The target is dynein light chain roadblock, from Euteleostomi.

Target sequence: MFLVEQGEEVEAQMKRIEATKGVIGTLVVDPDGVPIRSTLDQSMTLQYAGQLRQLVALARSAVRDIDPQNDLSALRVRSKTNEIISPLDYYIIQ

Starting minibinder sequence: PPIRRRTLRLNAQGEIVENTLDDVSPERIERIAATLRKIKPLLKRLAADFGEDPAEPFKIRVQLPPPRGDGGESIVTIDVTDDEIVMIVED

Structure prediction before any mutation:
């Protein structure tokens, strides 16, 4: 019951995000960084999953070196023309 | 209550040129600097995947949960350009 309800809510949220103007794609990964859901082609999915996992790990390491009790609750990566937002175990590519 | 703002700045060669993280040990400062040096080539690969200029500046914003729930959220910003990497800690 719990997993089904959360899956349905996440799916609806992901569909709303995917329909948002300017969003190029979405990528959901499991805790091991394996893609579960992606609107991107397979090559981009694999490249982004690996690169973003590394970036999140580096960011988490940096903040834990500031204070070992720190953790990361959200990450936003912005360039001039693109933005990646990672509030949890998924990435929104704009 | 004033927001505390502390900075770790690396030049283009990855050398520390500013450090006001006065409550972080020198050993941890060097680990942070090493981590920041790894972030730059990773962002260059992301820029290439987006078809962007390899000199594209990036801003990484890291949201931290409050440690005890009685302070505001802490934010760490990492600004990456060709000339420098600047980590700014606000809490």
């Amino acid at each position: 019951m719990f997993l089904v309800e959360q899956g349905e809510e996440v799916e609806a949220q992901m569909k709303r995000i995917e329909a948002t103007k300017g969003v190029i794609g979405t990528l959901v990964v499991d805790p091991d960084g394996v893609p579960i859901r992606s609107t991107l082609d397979q090559s981009m999915t694999l490249q982004y999953a690996g690169q973003l996992r590394q970036l999140v790990a580096l960011a988490r390491s940096a903040v834990r070196d500031i204070d070992p009790q720190n953790d990361l609750s959200a990450l936003r990566v912005r360039s001039k023309t693109n933005e990646i937002i990672s509030p949890l175990d998924y990435y929104i590519i704009q | 209550p004033p927001i505390r703002r502390r900075t770790l700045r690396l030049n283009a060669q990855g050398e520390i040129v500013e450090n006001t993280l006065d409550d972080v040990s020198p050993e941890r400062i060097e680990r942070i600097a090493a981590t920041l040096r790894k972030i730059k080539p990773l962002l260059k690969r992301l820029a290439a995947d987006f078809g962007e200029d390899p000199a594209e500046p990036f801003k990484i914003r890291v949201q931290l949960p409050p440690p005890r729930g009685d302070g505001g959220e802490s934010i760490v910003t990492i600004d990456v350009t060709d000339d420098e990497i600047v980590m700014i800690v606000e809490d």

All structures and outcomes here are computed predictions, untested by experiment.

The first mutant changes P to K at binder position 67, in strand 3, where the proline has no lasting contact with the target. The predicted effect is neutral. The lysine forms a salt bridge with target D67, but exposed charge pairs often gain little over contact with water. The starting design remains the parent, the best design so far.

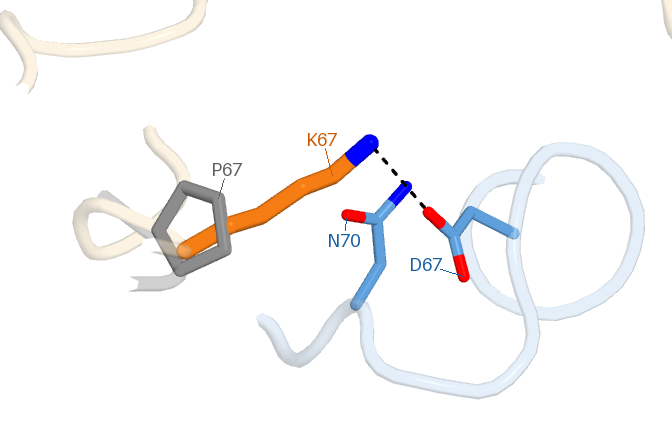
P to K at position 67 near target D67 and N70, with the old side chain gray, the new one orange and target residues blue. Throughout, dashed lines are the polar contacts of just the one model drawn; the description keeps to bonds found in a majority of the models.

Binder loop residue F58 rests against target V77 and S79. Mutating F to H at position 58 leaves the ranking about the same. The histidine makes a backbone hydrogen bond with target S79 and the binder shifts, with gains and losses elsewhere that may cancel.

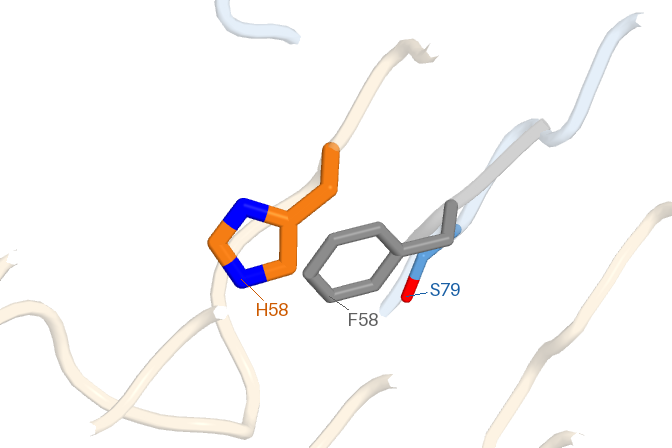
F to H at position 58 near target S79, with the old binder overlaid on the new pose.

In the same loop, E to D at position 56 shortens a side chain that touches target S79 and K80 and hydrogen bonds to the K80 backbone. The calculation has no preference. The binder moves and the aspartate keeps only the contact with K80, suggesting that the hydrogen bond is dispensable.

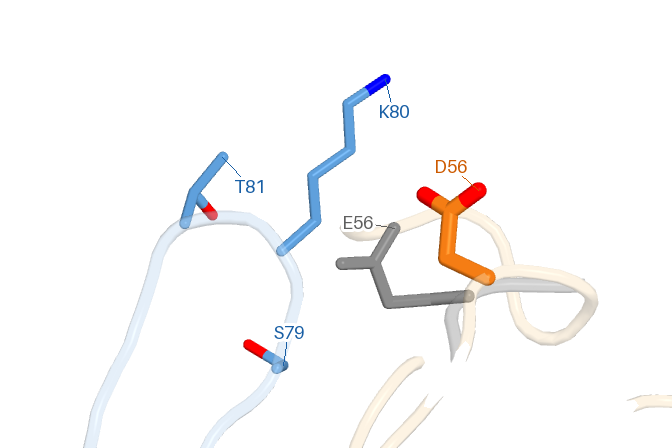
E to D at position 56, with target S79, K80 and T81.

In strand 3, I to F at position 60 enlarges a residue lying against target L75 and V77. This mutant ranks worse. The ring also reaches target L55 and A59, but binder F58 loses target V77 and binder V76 loses target V63. The extra bulk probably disturbs the neighboring packing, and the isoleucine stays.

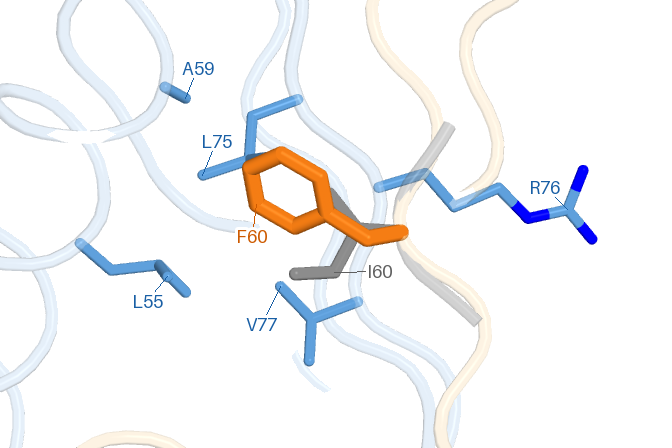
I to F at position 60, with target L55, A59, L75 and V77.

Next along the strand, binder R61 pairs through its backbone with target R76. R to K at position 61 ranks level with the parent. The pairing survives, as expected of a bond that needs no side chain, and binder V62 picks up target L75.

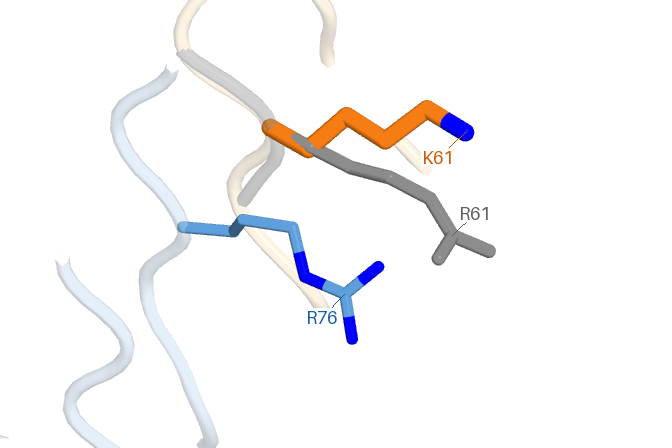
R to K at position 61, beside target R76.

R to F at position 61 puts an aromatic ring on that same paired backbone. It is neither favored nor disfavored. The hydrogen bond holds and the ring lies against target R76 and R78, perhaps too exposed to add much.

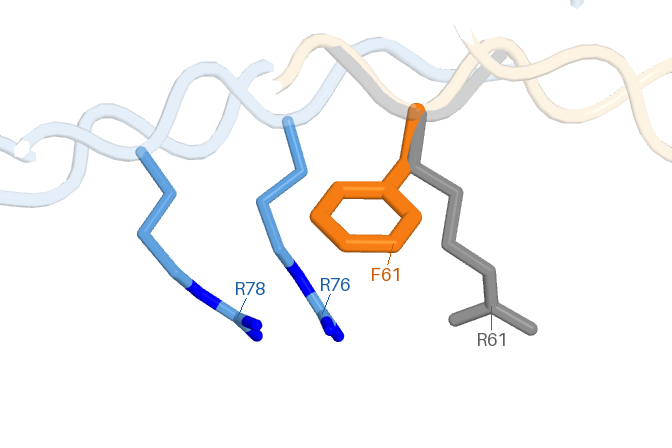
R to F at position 61, beside target R76 and R78.

Binder Q63, also in strand 3, hydrogen bonds through its backbone to target S73 and A74 and touches A74. Q to N at position 63 makes no appreciable difference to the ranking. Asparagine retains all these interactions, so the extra length of glutamine appears unnecessary.

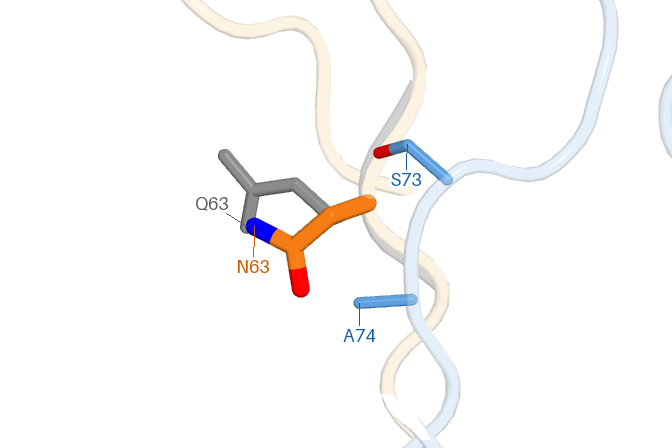
Q to N at position 63, with target S73 and A74.

Another mutant carries R to Y at position 61, the backbone partner of target R76. By the score, it is equivalent to the parent. Tyrosine keeps the pairing and leans on R76, while binder L46 gains target I84 and binder L43 loses target L55. With R, K, F and Y all ranking alike, the backbone seems to be what matters here.

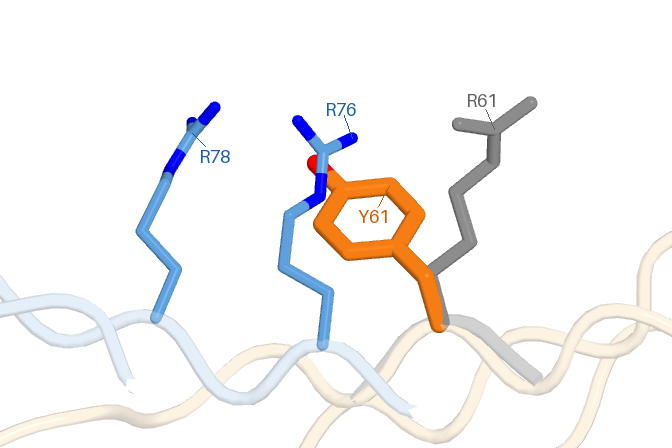
R to Y at position 61, beside target R76 and R78.

In helix 1, binder D49 touches target Q47 and Y48 and hydrogen bonds to Q51. The mutation D to L at position 49 is predicted to improve binding. Leucine keeps Q47 and Y48, and binder R45 takes over hydrogen bonding to Q51. Binder F50 also gains target S79, while binder L43 loses target L55. A nonpolar side chain probably suits the tyrosine's surface better than a carboxylate, which is costly to strip of water. This mutant becomes the parent.

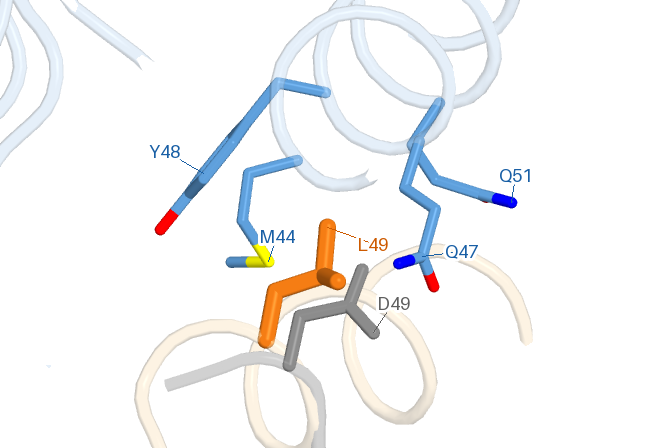
D to L at position 49, with target M44, Q47, Y48 and Q51.

The adjacent binder residue, F50, contacts target Y48, S79, N82 and I84. With F to L at position 50, the ranking hardly moves. Leucine holds only Y48 and N82, but small adjustments, including a hydrogen bond from the binder's L49 backbone to target Y48, may compensate. The parent keeps F50.

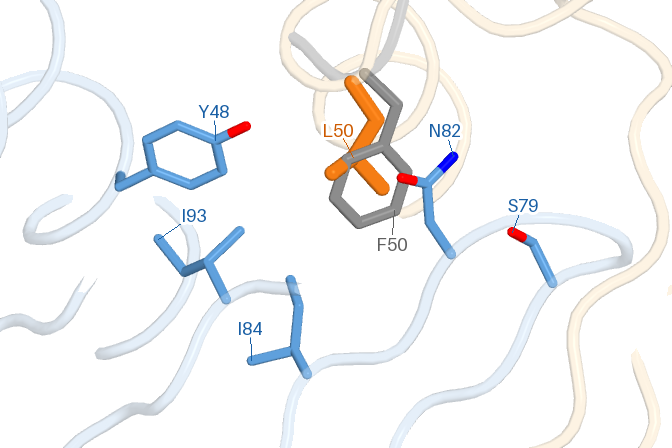
F to L at position 50, with target Y48, S79, N82 and I84.

P to K at position 65 replaces a strand 3 proline that sits against target D71 and S73. The predicted effect is negligible. Lysine keeps both contacts and, having the amide hydrogen that proline lacks, can add a backbone hydrogen bond with D71. Greater flexibility may offset that gain.

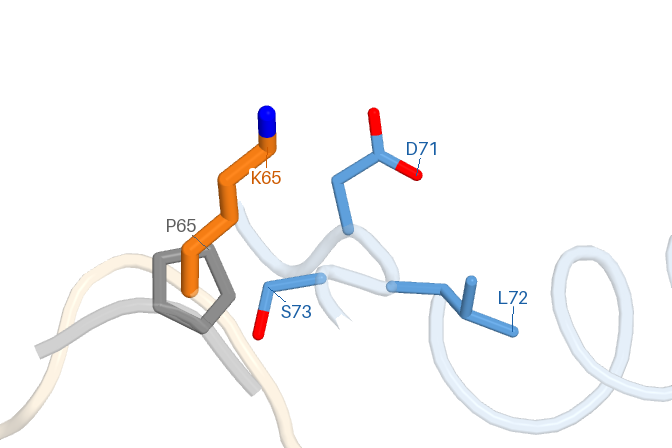
P to K at position 65, with target D71, L72 and S73.

In strand 5, E to Q at position 84 removes a charge from a residue with no persistent target contact. The mutant ranks alongside the parent. Glutamine does not engage the target either, which likely explains the indifference.

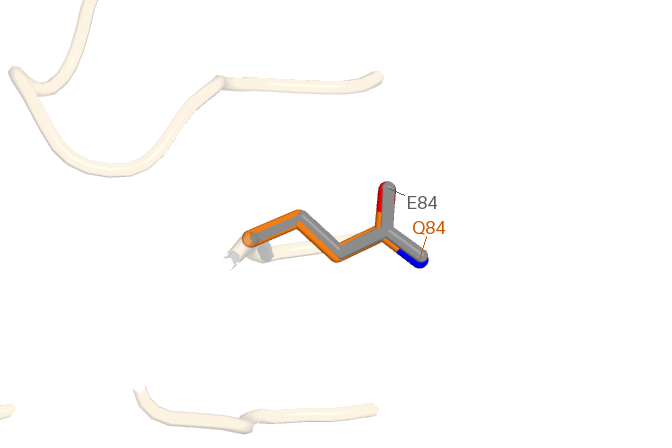
E to Q at position 84, with no target residue close enough to draw.

L to F at position 49 puts a ring where the parent's leucine meets target Q47 and Y48. The calculation disfavors it. Phenylalanine adds target M44, but the binder shifts: its F50 loses target S79 and I84, and its E52 loses a hydrogen bond to the target T81 backbone. Hydrophobicity alone seems insufficient, with leucine fitting where the larger, stiffer ring displaces its neighbors. L49 is retained.

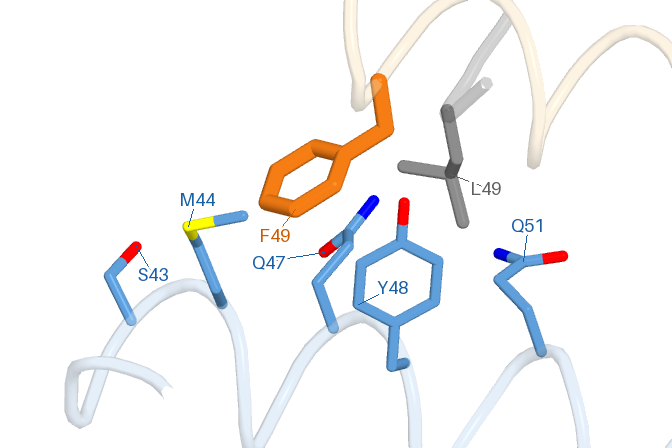
L to F at position 49, with target M44, Q47, Y48 and Q51.

Back in strand 3, P to V at position 66 alters a residue that makes no consistent contact with the target. The predicted effect is positive. Valine settles against target V63 and N70. Elsewhere, binder L43 regains target L55 and binder E52 bonds to the target K80 backbone, while binder T35, E56 and F58 give up contacts. Valine suits extended backbones, so it may both free the strand to rearrange and supply nonpolar packing. The new parent carries L49 and V66.

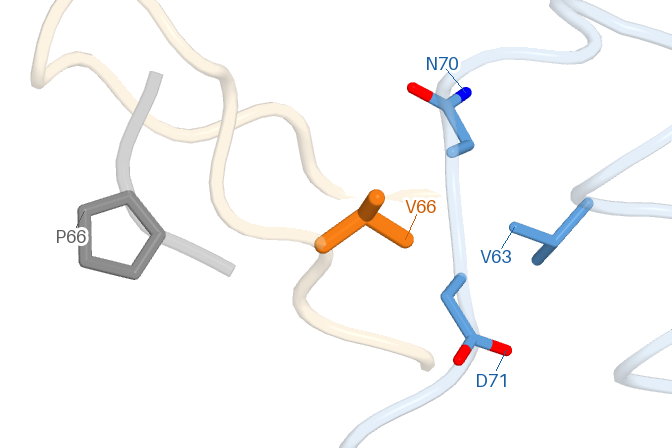
P to V at position 66 near target V63, N70 and D71, with the old binder overlaid on the new pose.

Binder M87, in strand 5, touches target I66. M to L at position 87 is on a par with the parent and is not kept. Leucine preserves the contact and binder V89 joins it, suggesting that either aliphatic side chain serves.

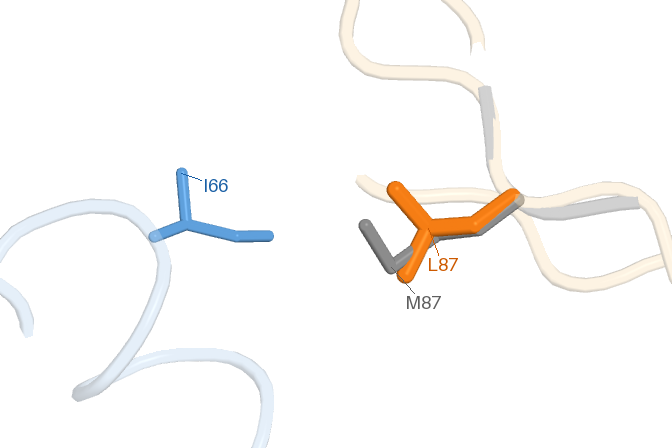
M to L at position 87, beside target I66.

K to T at position 59 changes a loop residue that now only grazes target R78, S79 and K80. Predicted binding is essentially unchanged. Threonine rests against K80, a contact apparently too peripheral to matter.

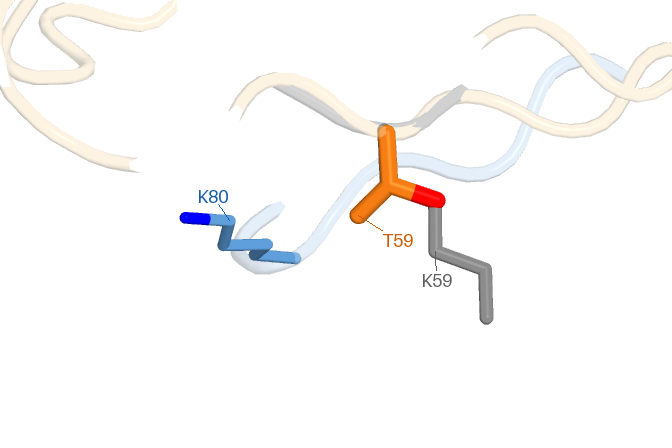
K to T at position 59, beside target K80.

The best design combines D to L at position 49 with P to V at position 66. It ranks far better than the start, and its interface is predicted with confidence.

Final sequence: PPIRRRTLRLNAQGEIVENTLDDVSPERIERIAATLRKIKPLLKRLAALFGEDPAEPFKIRVQLPVPRGDGGESIVTIDVTDDEIVMIVED

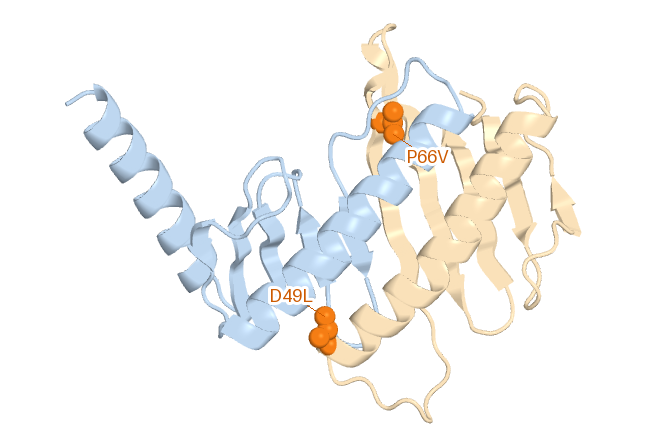
The final complex, with the target pale blue, the binder pale orange and the mutated side chains L49 and V66 as orange spheres.

Against this target, the predictions favor a helix with a nonpolar face and polar edges. Binder I39, L42, L43 and L46 together cover target L52, L55 and L58, while binder L49 and F50 meet target Y48. At the margins, binder R31 forms a salt bridge with target D65, R45 hydrogen bonds to target Q51, and loop residue E52 bonds to target S79, K80 and T81.

They also favor a strand that pairs with the target's backbone. In the final model, binder R61 and Q63 pair with target R78 and R76, a register two residues away from the starting one, so tolerances seen earlier in this strand may not carry over. Aliphatic side chains supply the packing: binder V62 meets target V77, binder L64 and V66 meet target V63, and binder I32, V76 and M87 surround target I66.

The clearest predicted preferences are a medium-sized nonpolar side chain at binder position 49 and valine over proline at 66. The calculations argue against phenylalanine at 49 and, in the starting register, at 60, where it adds local contacts at the expense of others. An extra salt bridge or hydrogen bond at the rim brings no evident predicted gain by itself.